Client: The target is a cyclophilin-like domain-containing protein from Bacteroidota.

Target sequence: MKYLITTIVMLVSLSLSMSSCGKDNEQKITSESTDNDGQTDNPTGSKMKVTIGTAVFTATFNSNAAATAFKARLPVTLNMTELNGNEKYFDLPVALPANASNPGTIHTGDLLLYGSNTLVLFYKTFSTSYSYTRIARVDNPAGLVAALGSGNATVKFELQ

Starting minibinder: DIQEFFEEVREEFREIEKEFAKDLKEAKKSGLKKEVKSYYKMQFRQLQFQVQQKYEELDPDGENSEELFSIAKEYQDRFNKVLAQ

The predicted pose of the binder on its target:
């Protein structure tokens, strides 16, 4: 028990000297121009298409300022980083208007904001003691885990 | 044993906050502020995950969930203050 928590602290101390693995996320927002021809006339804007490789999912936006701000930035394609075996995340270059609260239970397919600029796509269901701002949720997450894979994942978000 | 766990959790959160504050101060001088923030955000989120996992092993009925929420809120707020610098 103590050993596992202590190991994490040691990794934090050592990893500072290894700042070379700090991948700058600027390159991960490079596909903005390639997908505009696929845009349909979707008047609702309440739905989002999430594409991972050949897999396509539909998500529903929450009604809040952060979700609205993220929606206004679509389409985007993000190279999201694996963390903790339950999420892929991406540090957005611009802060969103966060209003964080404890969701109690995170669900597979939840798209949440950590802090003001870290977009997190969760692919497991679990209880949490930590605070997030809700952005969207994948309506039917069947196949999401397989589509995301075990490492980093390229995820395309666009209005449906 | 749950109180010993919570003391260990507080120690771990304090240590990562201290290291972050120190390295961020140096990064402002060297122009690496963004990289240090990104790194420590990732590390803090890994620590949060491990804390939650260990808590659920020790207290599967969640009888101490209010104390964990209090610790989580305190240290998430403290970390966010450093992040805002």

Consultant: All structures and binding effects here are computed predictions, not measurements.

Client: Would K41L/Q46M hurt how this binder sticks to the target?

Consultant: Yes, it's predicted to hurt badly. On binder helix 2, K41 forms a salt bridge with target D91, hydrogen-bonds to N117 and T118, and rests against Y114, while Q46 meets target L83. The variant has no reliable placement. Losing lysine's polar contacts is a plausible cause, but neither replacement is tested alone.

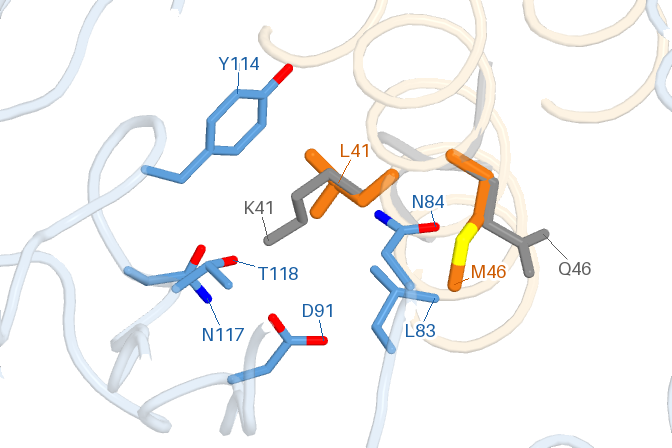
K41L/Q46M on the earlier pose near target L83, D91, N117 and T118, with old side chains gray, new ones orange and target residues blue. Only one of the repeated predictions is pictured each time, with dashes for its possible hydrogen bonds; the description keeps to bonds found in a majority of the models.

Client: Does R45A impair binding?

Consultant: Yes, predicted binding is severely impaired. R45, on binder helix 2, pairs with target E87, hydrogen-bonds to Y132, lies against Y114 and makes a backbone hydrogen bond to N84. Alanine has neither the charge nor the reach, which may be why no dependable pose emerges.

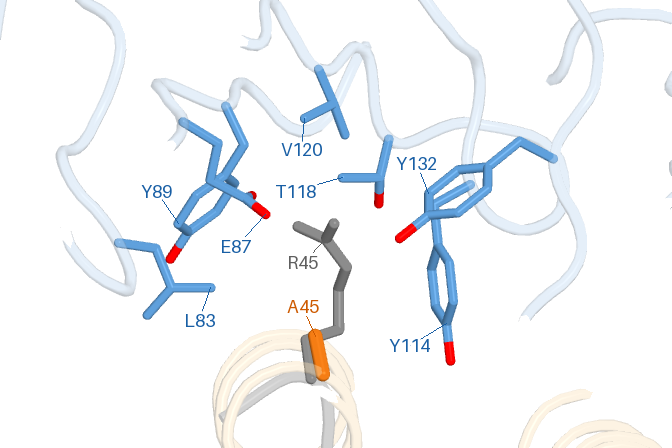
R45A on the earlier pose, near target E87, Y114 and Y132.

Client: What happens if we go with I16F/Q43H?

Consultant: Modelled binding gets weaker. I16, on binder helix 1, sits against target V12, while Q43, on helix 2, grazes target L11, V12 and S15. Neither new residue holds a contact, and either could be responsible.

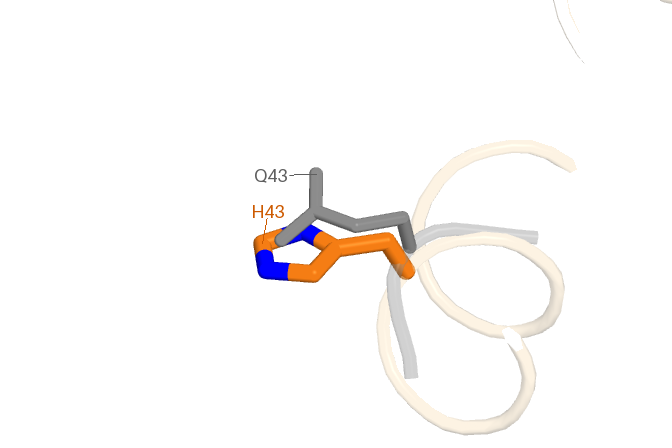
Q43H, with the old binder laid onto the new pose and no target residue close enough to draw.

Client: Consider I16V. Does it raise, lower or preserve binding?

Consultant: It's predicted to preserve it. The shorter valine only brushes target V12, while binder K54 picks up target Y3. Close packing at position 16 seems dispensable, but a tie leaves the starting design as the incumbent.

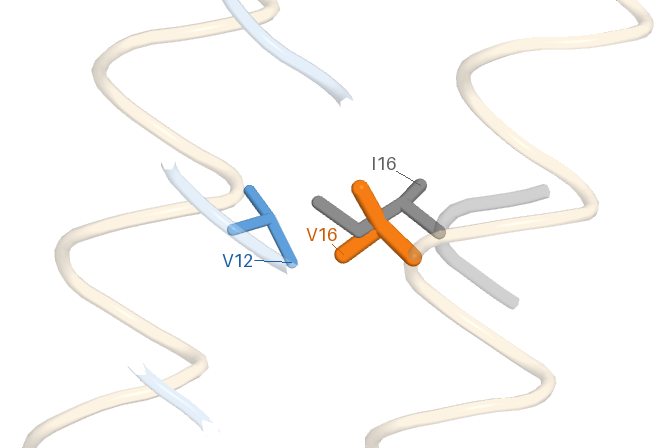
I16V beside target V12.

Client: Briefly, what is the expected effect of E15Q/K34Y?

Consultant: Essentially none is expected. Binder E15, on helix 1, skims target V9, and K34, on helix 2, forms a salt bridge with target E26. Neither replacement keeps a lasting contact, suggesting those interactions are optional. The incumbent stays.

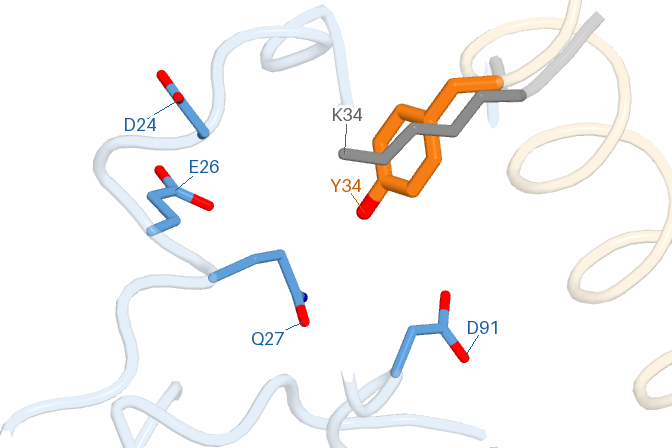
K34Y near target D24, E26, Q27 and D91.

Client: Does E12K outperform the incumbent?

Consultant: No, they're predicted to perform alike, so it isn't kept. E12, on binder helix 1, touches target I5 and hydrogen-bonds to the T6 backbone. Lysine does neither, and the pose shifts. Binder L47 leaves target I8, but binder L32 gains target V9 and binder Y39 gains target L4 and I8, perhaps compensating.

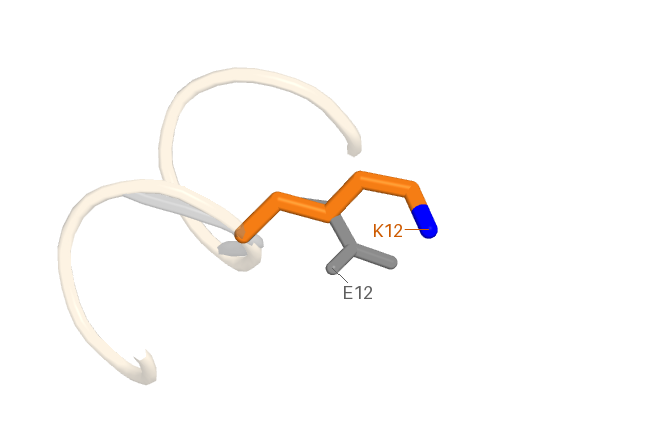
E12K, with the old binder laid onto the new pose and no target residue within drawing range.

Client: Would L47H hurt binding?

Consultant: Yes, it's predicted to hurt. L47, on binder helix 2, leans on target I8. Histidine finds no stable partner, and the binder shifts. Its polarity may suit this spot poorly, since the previous round loses the same contact without penalty.

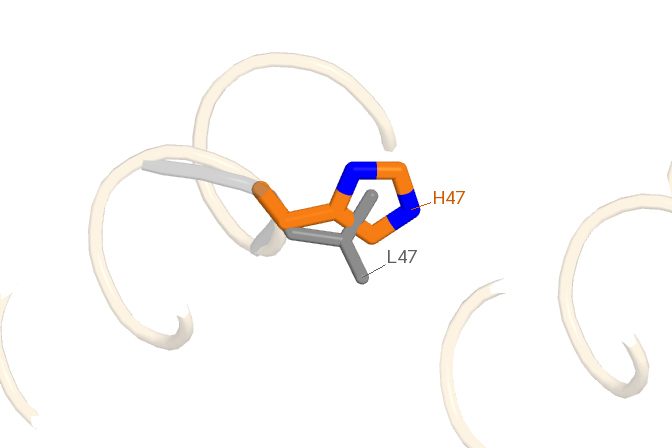
L47H, with the old binder overlaid on the new pose and no target residue near enough to show.

Client: Does Q48E impair binding?

Consultant: No, computed binding is left intact. Like glutamine, glutamate at this helix 2 position hydrogen-bonds to target Y114 and meets Y130 through packing and a backbone hydrogen bond. It also packs against Y114, while binder Q76 gains target Y130 and binder L47 loses target I8. The similar shape probably explains the tie, and the incumbent stands.

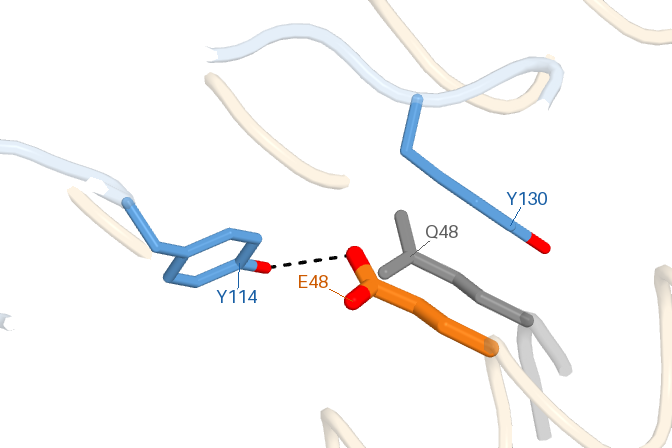
Q48E with target Y114 and Y130.

Client: What happens with D1T/R45Q?

Consultant: Predicted binding gets much weaker, with no trustworthy pose. Binder D1, in a terminal loop, has no regular target partner, so suspicion falls on R45Q, though this round doesn't isolate it. Glutamine can hydrogen-bond but cannot replace arginine's salt bridge to target E87.

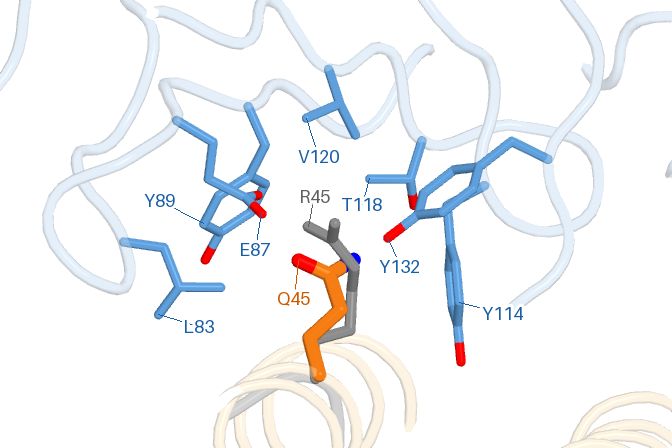
R45Q on the earlier pose, near target E87, Y114 and Y132.

Client: Consider F49Y. Does it raise, lower or preserve binding?

Consultant: It lowers predicted binding. F49, on binder helix 2, lies against target N84 and N86, and tyrosine keeps only N84. Binder L47 also loses target I8, while binder E4 gains a hydrogen bond to the target's M1 backbone. The added hydroxyl may fit poorly despite its polar neighbours.

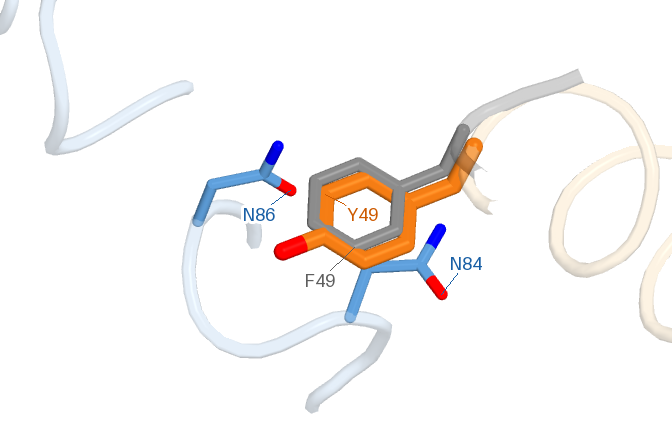
F49Y beside target N84 and N86.

Client: What is the expected effect of R45M?

Consultant: It's expected to diminish binding greatly. Methionine nestles against target L83, Y89 and Y114, but the bonds to E87, Y132 and N84 disappear. Taken with alanine and glutamine, this suggests the site needs arginine's charged, hydrogen-bonding tip, and hydrophobic packing is no substitute.

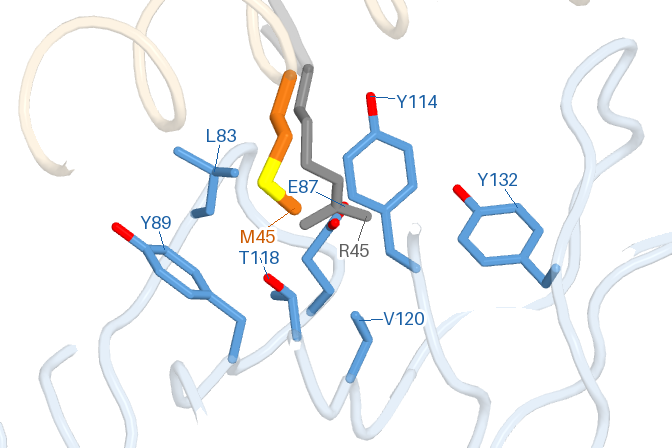
R45M among target L83, E87, Y89, Y114 and Y132.

Client: Does K34M outperform the incumbent?

Consultant: Yes, it's predicted to, and it becomes the incumbent. Methionine gives up the salt bridge to target E26 without finding another partner, while binder E35 now touches target M18. That may help, but the contacts don't clearly explain the gain.

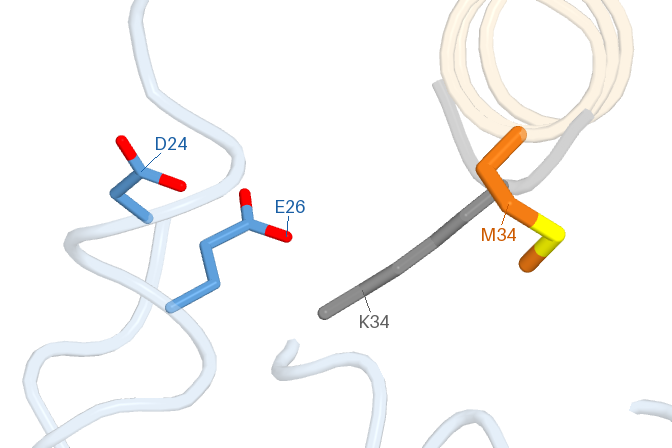
K34M near target D24 and E26.

Client: Would L68M hurt binding?

Consultant: No, it's actually expected to help, and it is carried forward with K34M. On binder helix 3, both leucine and methionine rest on target S129, and binder E35 now loses target M18. Flexible methionine may fit the S129 loop better, though no new contact shows it.

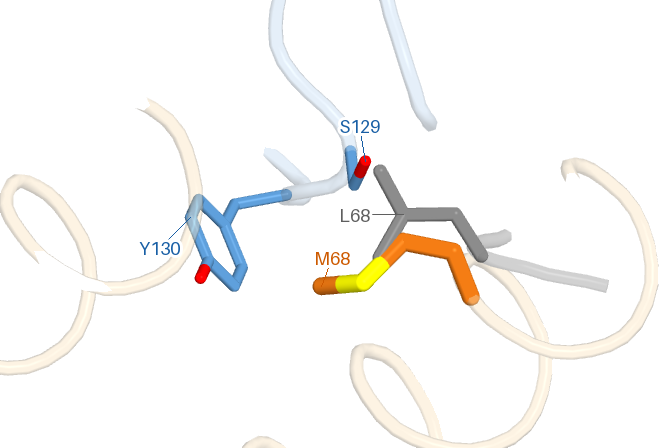
L68M beside target S129 and Y130.

Client: Does M34K/L83E impair binding?

Consultant: No, it improves predicted binding, making this the incumbent. Binder K34 regains its salt bridge with target E26. The binder's own L83, on helix 3, has no persistent contact, whereas glutamate just reaches target N117. Since removing K34 helps in an earlier round, L83E may be the useful replacement, but it is never tested alone.

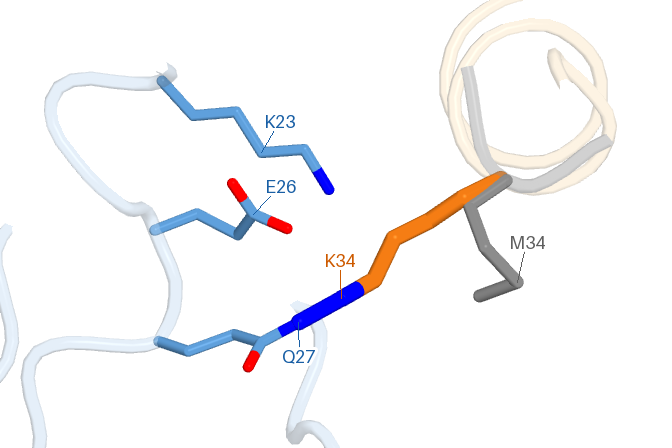
M34K near target K23, E26 and Q27, with the old binder laid onto the new pose.

Client: What happens if we go with Y39F?

Consultant: Modelled binding gets far weaker. Y39, on binder helix 2, hydrogen-bonds to target S15 in the starting design but has no consistent contact in the incumbent. Phenylalanine meets target S13 in a different pose. The hydroxyl seems to matter, though the incumbent's contacts don't say why.

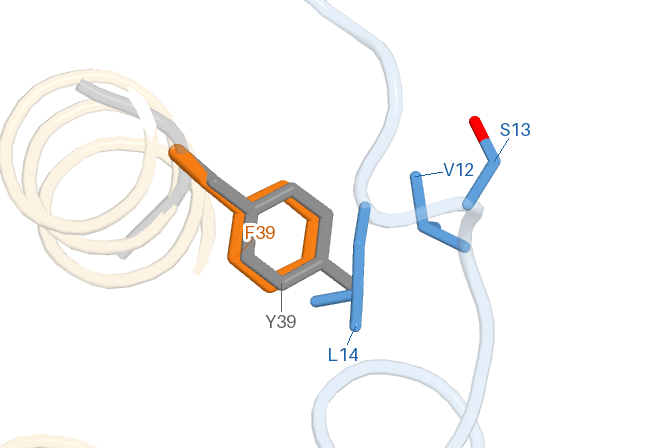
Y39F near target V12, S13 and L14, with the old binder laid onto the new pose.

Client: Consider K41P. Does it raise, lower or preserve binding?

Consultant: It's predicted to lower it sharply. Lysine's contacts with target D91, Y114, N117 and T118 vanish, and the binder sits differently. Proline removes the charge and, lacking a backbone amide hydrogen, may also distort helix 2.

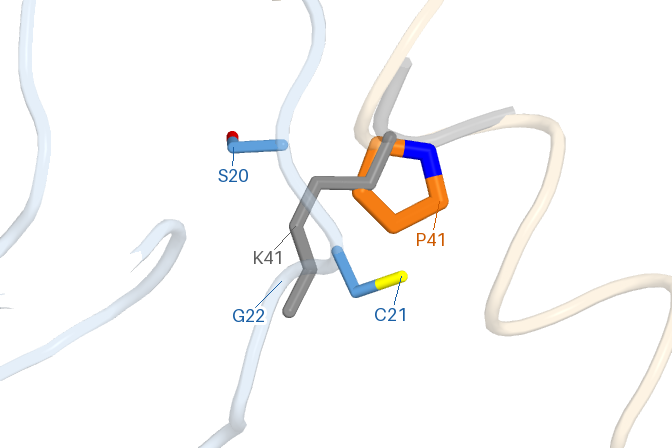
K41P near target S20, C21 and G22, with the old binder laid onto the new pose.

Client: Which design comes out best?

Consultant: The one carrying L68M/L83E, with K34 restored. It is predicted to bind far better than the start, and its interface is modelled with confidence.

Its sequence: DIQEFFEEVREEFREIEKEFAKDLKEAKKSGLKKEVKSYYKMQFRQLQFQVQQKYEELDPDGENSEEMFSIAKEYQDRFNKVEAQ

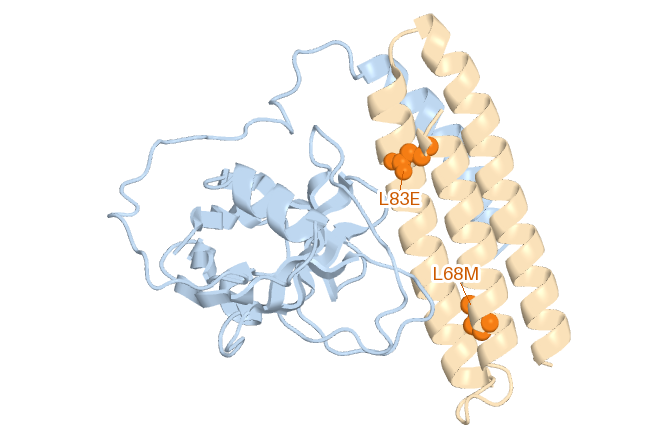
The whole final complex, target pale blue and binder pale orange, with the L68M/L83E side chains as orange spheres.

Client: So what does this target want from a binder?

Consultant: The predictions favor two long, positive side chains on binder helix 2: K41 for target D91, N117 and T118, and R45 for target E87 and Y132, both lying against target Y114. Nearby, they favor phenylalanine at binder position 49, against target N84, and accept glutamine or glutamate at 48, against target Y114 and Y130.

Binder Q52, M68, F69, A72 and Q76 cover the target loop from T128 to S131. Of these, only 68 is varied, and methionine is preferred to leucine. Binder position 34 is tolerant, and glutamate at 83 is favored together with K34.

The predictions argue most strongly against replacing binder R45, putting proline at 41 or removing the hydroxyl of Y39. They also disfavor histidine at 47 and tyrosine at 49.